A minibinder against a PDZ domain protein of Emiliania huxleyi

The target is a PDZ domain-containing protein from the marine alga Emiliania huxleyi, and the sequence used may be only one domain of it. The binding site spans a short helix, neighbouring strands and several loops, mixing nonpolar side chains with polar and charged ones.

Target sequence: MCEDEEGDEDGADEDDELPAAEMKKMKKRNVTLTLERIDGSLGIAVAGNQVTAVHKNGAGEAAGLEIGDLITEVNGKDTHLDTFGSLLPKDKTKPIKLRVVRLDAL

Starting binder, 75 residues: SDAEVDNQINMFYQYLLIDAMDGLSPEKMKKLEKLAEKVKPMAKSKKQKKRFRRLMRFLKKLKRELAAAAAAAAD

The predicted pose of the binder on its target:
Amino acid sequence: MCEDEEGDEDGADEDDELPAAEMKKMKKRNVTLTLERIDGSLGIAVAGNQVTAVHKNGAGEAAGLEIGDLITEVNGKDTHLDTFGSLLPKDKTKPIKLRVVRLDAL
Amino acid sequence: SDAEVDNQINMFYQYLLIDAMDGLSPEKMKKLEKLAEKVKPMAKSKKQKKRFRRLMRFLKKLKRELAAAAAAAAD
């Protein structure tokens, strides 16, 4: 079935994503924050556990989330293998304790 | 979609990066390997597959370093 995807001759980005070199250029911060829904909304968008949008005047902004934050724990549960959404408590009135990693360039 | 796949590969990279910065443990290595197994079948394009293979090479390097550290500690 996997057929006719065109040849991608130019995937030459081999050196610009070497983690060891990137580690020397970054400052890692762990931030713990509490997210509480406002009008039933989290006020953020995520892509694969990384925050991609923080809506103005929303719950995410009030909690201190920033675009680029990687959500690494939800209520003490690790996100390596579970998505942010799958770990949310069913009771929408409960606060959500988050641990996020924020990477800053040096 | 390609965007979702790119996001998953980027997440694999991000977890590799932050776990390496924190110091690896056998538990974290196991989680990274499971994440790699989840992401591998999602990579469809040649570019996505190439990026994934590069991240796997780095993961294997980290695994060797962890095993070497464990062997040294056992002595």

The binder's first helix makes most of the starting contacts, running past target Ala47, Leu70, His80, Met23 and Lys28. Its second helix meets the target loop from Asp78 to Leu81, and its third lies by the acidic N-terminal stretch. All structures here are computed, and the effect of each mutation is inferred from those models rather than measured. Each mutant is made from, and compared with, the current lead, meaning the best design so far. Mutations always refer to the binder.

1. With Gln14Gly, predicted affinity is lower. Gln14, in the first helix, rests against target Leu70, whereas glycine hardly reaches it. Removing the side chain probably leaves this nonpolar spot uncovered, and glycine also tends to destabilize helices. The starting design remains the lead.

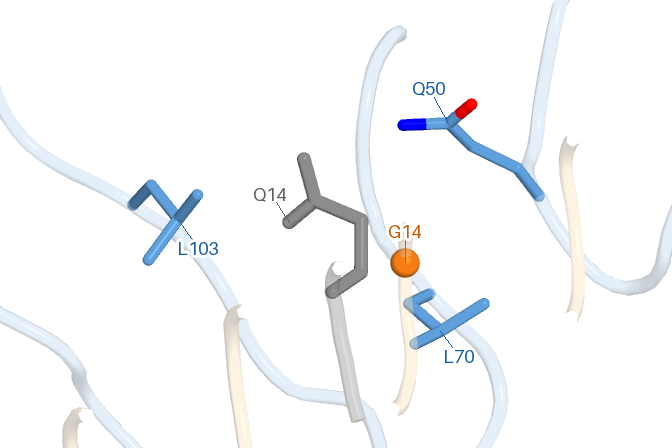
Gln14Gly near target Gln50, Leu70 and Leu103, with the old side chain in gray, the new one in orange and target residues in blue. Here and below, any dashes link polar atoms that lie close in one sampled model; the description keeps to bonds found in a majority of the models.

2. Asn7Asp leaves the modelled interface about as good as before. Both residues lie against target Ala47 from the early part of the first helix. They are nearly the same shape, and the added charge appears to matter little here. The mutation is not kept.

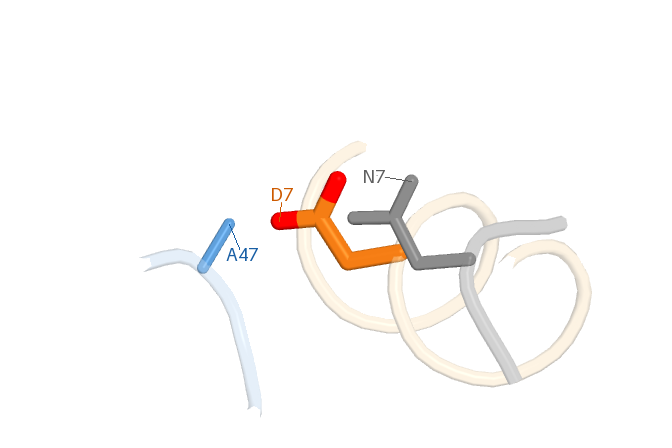
Asn7Asp beside target Ala47.

3. The pair Tyr15His and Leu35Arg is computed to be unfavorable. Binder Tyr15 contacts target Leu70 and His80 and hydrogen-bonds to Thr79. Histidine retains the bonds to Thr79 and the contact with His80, but the smaller ring loses Leu70. In the second helix, Arg35 bonds to the backbone of target His80 and Leu81, residues that leucine only grazed. The lost nonpolar contact may outweigh these new bonds, though the two mutations cannot be judged separately. Both are dropped.

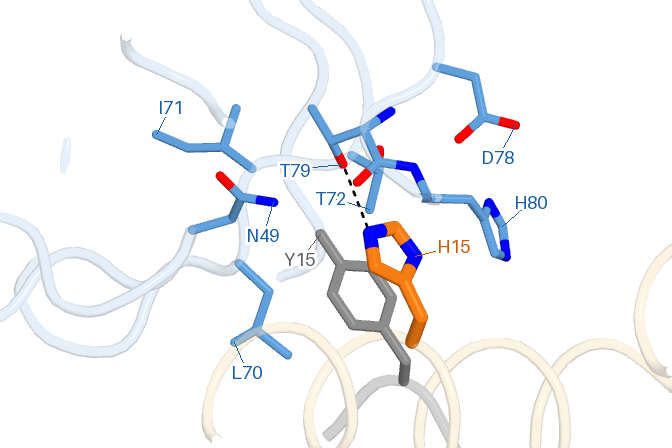
Tyr15His among target Asn49, Leu70, Ile71, Thr79 and His80.

4. On introducing Leu35Pro, the modelled interface deteriorates. Proline sits closer against target His80 and Leu81 than leucine does, and binder Gln14 gains a hydrogen bond to target Gln50, but binder Lys31 no longer leans on target Asp78. Proline lacks the backbone NH that a helix needs, so distortion of the second helix is a plausible cause. The lead is unchanged.

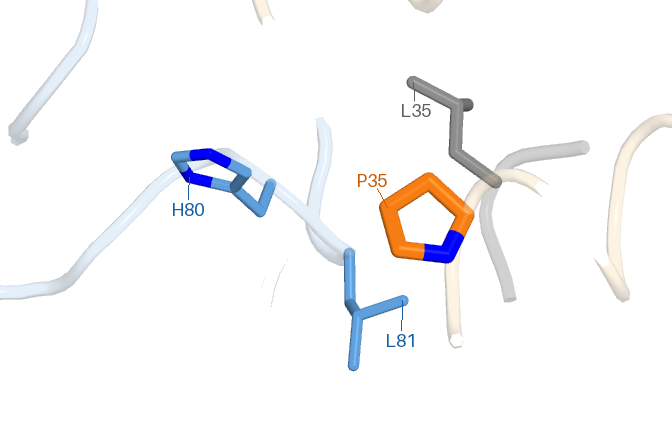
Leu35Pro next to target His80 and Leu81.

5. Asp19Leu makes predicted affinity much lower. Asp19, in the first helix, hydrogen-bonds to target His80, which leucine cannot do. The mutant has no reliable placement on the target, so its contacts cannot be described. This suggests that the polar pairing helps anchor the binder, and the aspartate stays.

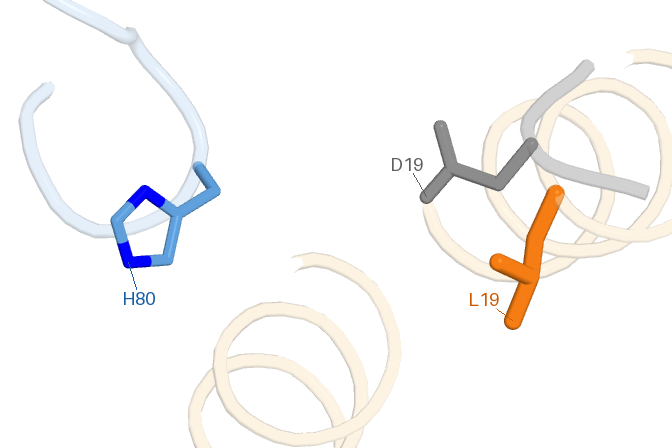
Asp19Leu facing target His80.

6. When Leu35Met is combined with Asp75Gln, the modelled interface improves. Met35 settles against target His80, perhaps because its long, flexible chain can reach the ring while remaining comfortable in a helix. Residue 75, at the binder's C-terminus, makes no persistent target contact in either form. Methionine is the likelier contributor, but it is not tested alone. This mutant becomes the current lead.

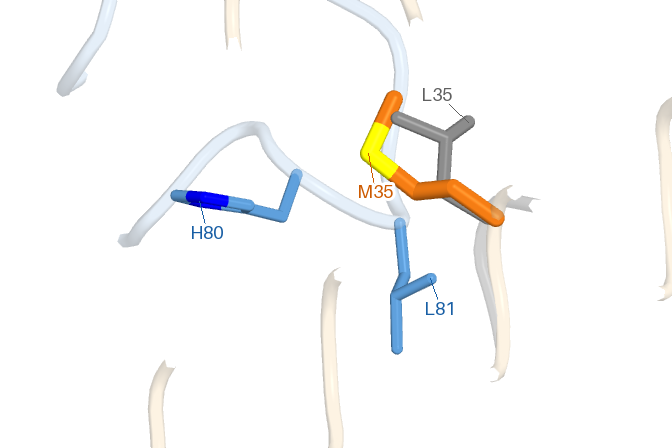
Leu35Met alongside target His80 and Leu81.

7. Leu17Tyr together with Asp22Lys is computed to be strongly unfavorable. In the lead's first helix, Leu17 fits against target Pro19, Glu22 and Met23, and Asp22 forms a salt bridge with target Lys28. The model cannot dock the mutant with confidence. Lysine would replace an attraction with a repulsion, and tyrosine may be too bulky for leucine's place; either could be responsible. Neither is retained.

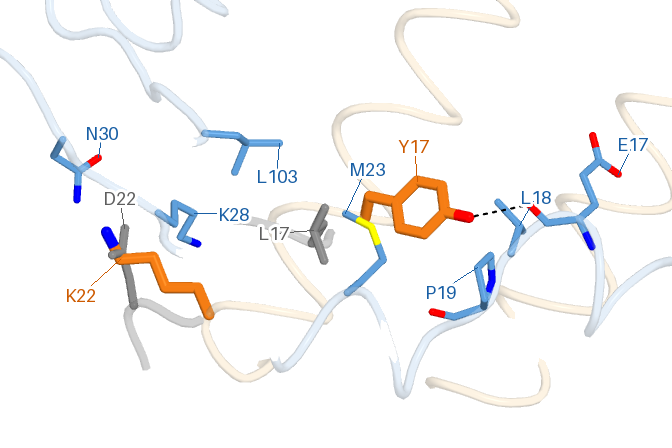
Leu17Tyr and Asp22Lys with target Pro19, Met23, Lys28 and nearby residues.

8. Predicted affinity is far lower for Asp22Tyr with Lys34Phe. Tyr22 lies along target Lys28, Arg29 and Asn30 and bonds to the backbone of the first two, but the salt bridge is gone. Phe34 touches target Leu81 as lysine did, and binder Lys31 now touches it too. Both mutants that remove the charge of Asp22 fare badly, which points to the salt bridge, although each carries a second mutation. The current lead stands.

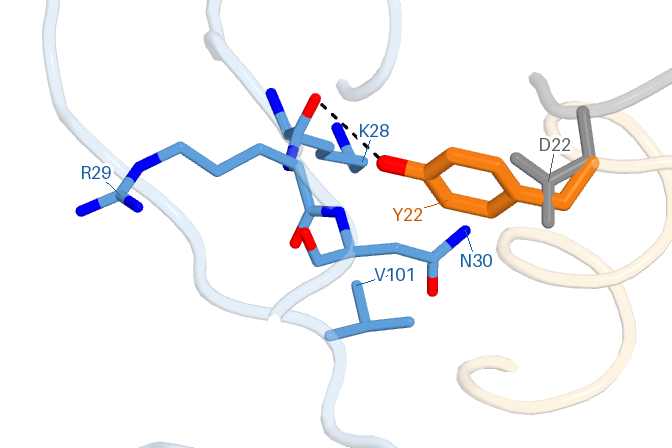
Asp22Tyr near target Lys28, Arg29, Asn30 and Val101.

9. With Met21Leu and Leu32Gln, the modelled interface deteriorates sharply. Binder Met21 reaches target Met23, Met26, Lys27, Lys28 and Leu103, while the shorter, branched leucine keeps only Met23 and Lys28. Residue 32 just brushes target His80 either way. Binder Tyr15 gains a bond to the backbone of target Ile71, and binder Arg57 a salt bridge with target Asp10, but these do not compensate. Poorer filling at position 21 is a likely cause, though glutamine could also disturb the binder's own packing. The pair is discarded.

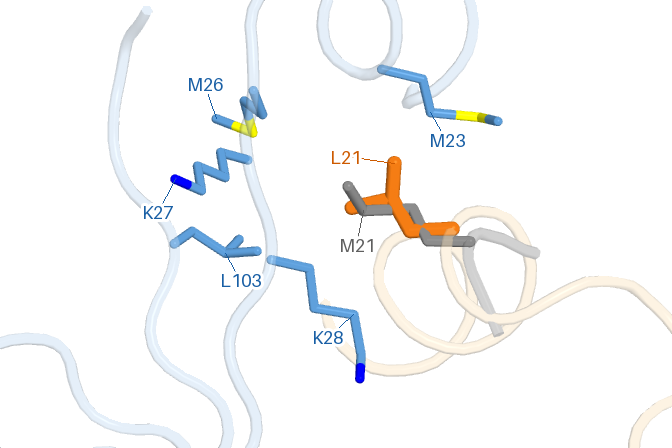
Met21Leu among target Met23, Met26, Lys27, Lys28 and Leu103.

10. For Gln14Leu, predicted affinity is higher. In the current lead, Gln14 only skims target Gln50, Leu70 and Leu103, whereas leucine presses against Gln50 and Leu70. Binder Tyr15 also gains a bond to the backbone of target Ile71, although binder Met11 loses target Leu70 and binder Leu17 loses target Met23. Taken with the glycine mutant, this suggests that position 14 benefits from nonpolar bulk over Leu70. Leu14 is carried forward.

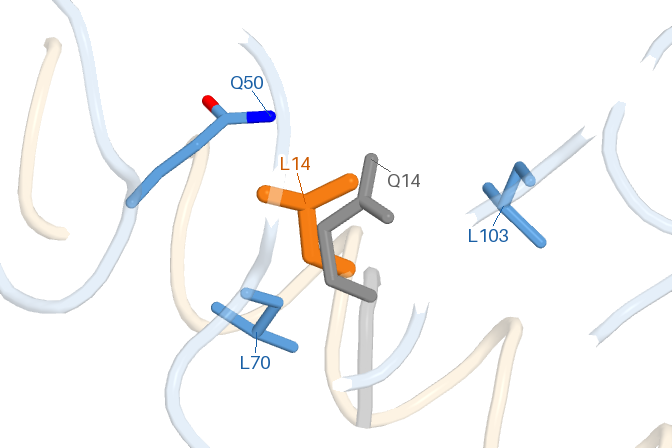
Gln14Leu by target Gln50, Leu70 and Leu103.

11. Tyr15Ala paired with Ala20Ser is computed to be very unfavorable. Binder Tyr15 by now hydrogen-bonds to target Asn49, Thr79 and the Ile71 backbone, and nestles against Leu70, Thr79 and His80. Alanine keeps only a faint touch on His80. Ser20 meets target Met23 just as alanine did, while binder Met11 and Asp22 lose packing on target Asn49 and Lys28, respectively. The missing ring and hydroxyl probably explain most of the decline, in keeping with the milder loss in the histidine mutant, but neither comparison isolates position 15. Both mutations are rejected.

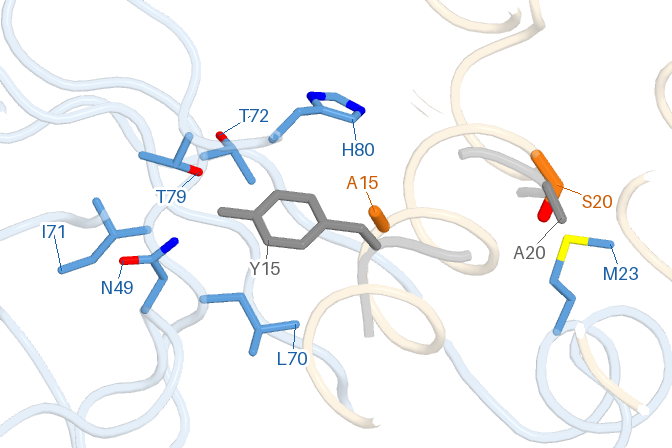
Tyr15Ala and Ala20Ser with target Met23, Asn49, Leu70, Ile71, Thr79 and His80.

12. Tyr13Phe with Arg57Ile makes little difference to predicted affinity. Phe13 gives up tyrosine's hydrogen bond to target Glu22, keeps Pro19 and adds Leu18. In the third helix, Ile57 loses arginine's bond to the backbone of target Ala12. Binder Leu17 regains target Met23, and binder Tyr15 loses its bond to target Ile71. These hydrogen bonds may be worth little, or the gains may offset them. The lead stays as it is.

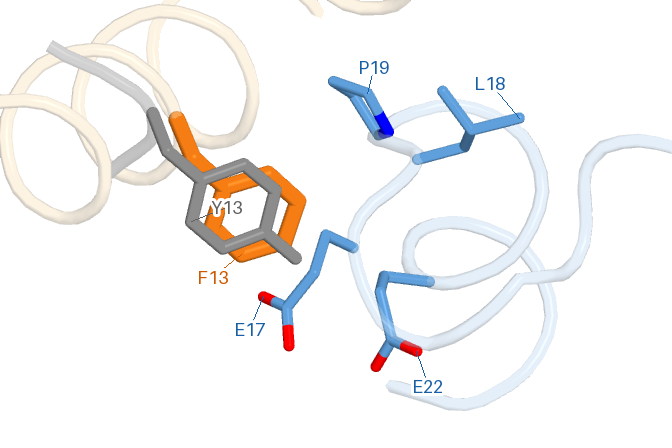
Tyr13Phe near target Glu17, Leu18, Pro19 and Glu22.

13. The modelled interface deteriorates with Ile18Tyr. Binder Ile18 sits between target Lys28 and Val101. Tyrosine keeps Val101 and reaches Leu70 and Leu103, but leaves Lys28. Touching more residues need not mean fitting better, and a compact aliphatic group seems to suit this spot more than a large ring with a polar tip. Ile18 is retained.

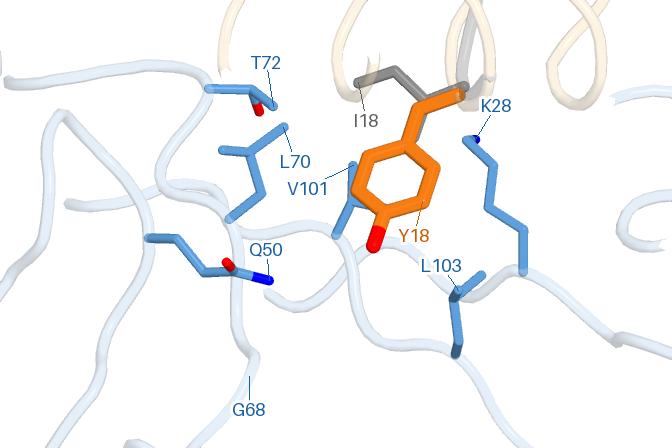
Ile18Tyr among target Lys28, Leu70, Val101 and Leu103.

14. Lys31Glu and Arg54Phe together give lower predicted affinity. Binder Lys31 forms a salt bridge with target Asp78; glutamate still touches His80 but sets a negative charge beside that aspartate. Residue 54 exchanges target Asp15 for Leu18, and binder Leu17 shifts from target Pro19 to Met23. Repulsion at position 31 is a reasonable explanation, though removing an arginine near the acidic stretch may contribute. The mutant is set aside.

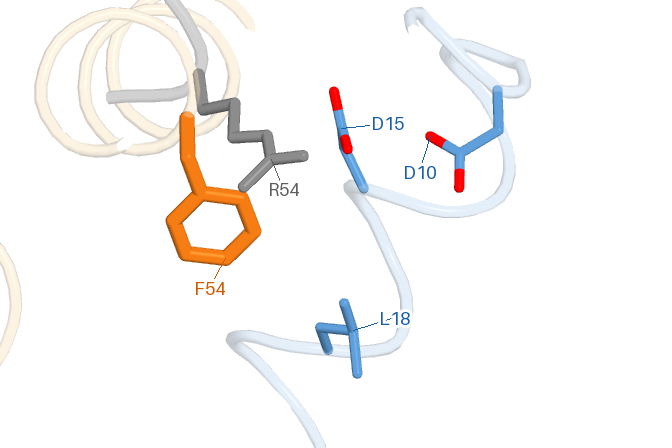
Arg54Phe near target Asp10, Asp15 and Leu18.

15. Leu16Met is computed to be roughly neutral. Neither side chain holds a lasting contact with the target, and binder Leu17 loses target Pro19 at no evident cost. Exchanging similar nonpolar residues seems to be tolerated at this first-helix position. The mutation is not adopted.

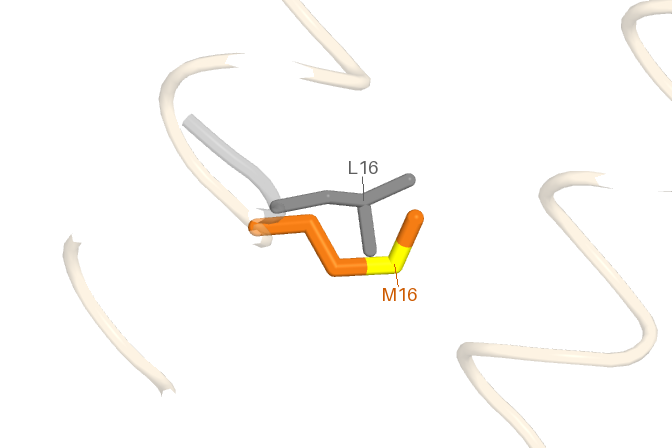
Leu16Met, with no target residue close enough to be drawn.

16. With Asn7Thr and Phe58Tyr, the modelled interface improves. Thr7 rests on target Ala47, which asparagine scarcely touches in the current lead. In the third helix, Tyr58 keeps target Pro19 and adds Ala20, giving up phenylalanine's contact and backbone hydrogen bond with Asp16. Binder Leu17 also recovers target Met23. Closer nonpolar packing at either site could account for the gain, and the two are not separated. Both mutations are kept.

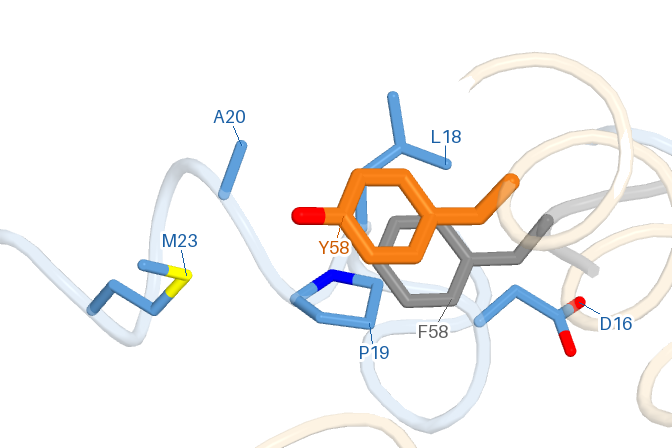
Phe58Tyr near target Asp16, Leu18, Pro19, Ala20 and Met23.

This last mutant is the best design overall, carrying Asn7Thr, Gln14Leu, Leu35Met, Phe58Tyr and Asp75Gln. Its interface is modelled with confidence and is computed to be far better than that of the start.

Final binder: SDAEVDTQINMFYLYLLIDAMDGLSPEKMKKLEKMAEKVKPMAKSKKQKKRFRRLMRYLKKLKRELAAAAAAAAQ

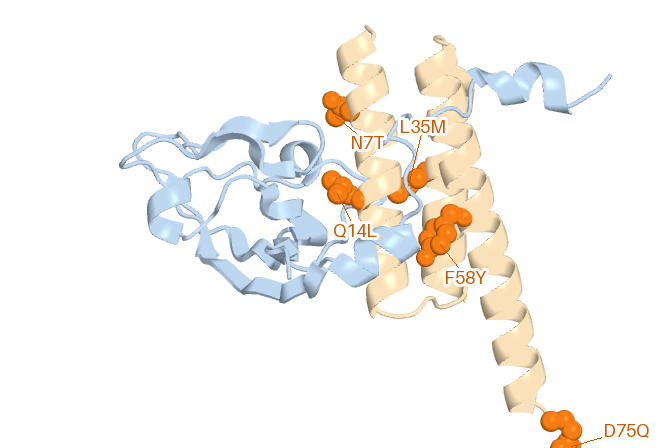
The final complex, with the target in pale blue, the binder in pale orange and side chains that differ from the start as orange spheres.

Against this target, the predictions favor a first helix that carries most of the interface through well-fitted nonpolar side chains: leucine at 14 over target Leu70, isoleucine at 18 between Lys28 and Val101, and probably methionine at 21 against Met23 and Leu103. They also favor polar partners for the target's polar groups, most clearly binder Asp19 for target His80. Paired mutations further point to binder Tyr15 bonding with target Asn49, Ile71 and Thr79, Asp22 opposite target Lys28, and Lys31 opposite target Asp78. At the margins, binder Thr7 on Ala47, Met35 on His80 and Tyr58 on Pro19 and Ala20 accompany predicted gains, while positions 13, 16 and 57 appear tolerant of the changes tried. The models argue against glycine at 14, proline at 35, tyrosine at 18, a nonpolar residue at 19, smaller side chains at 15 or 21, and breaking either salt bridge, even where the replacement makes new contacts.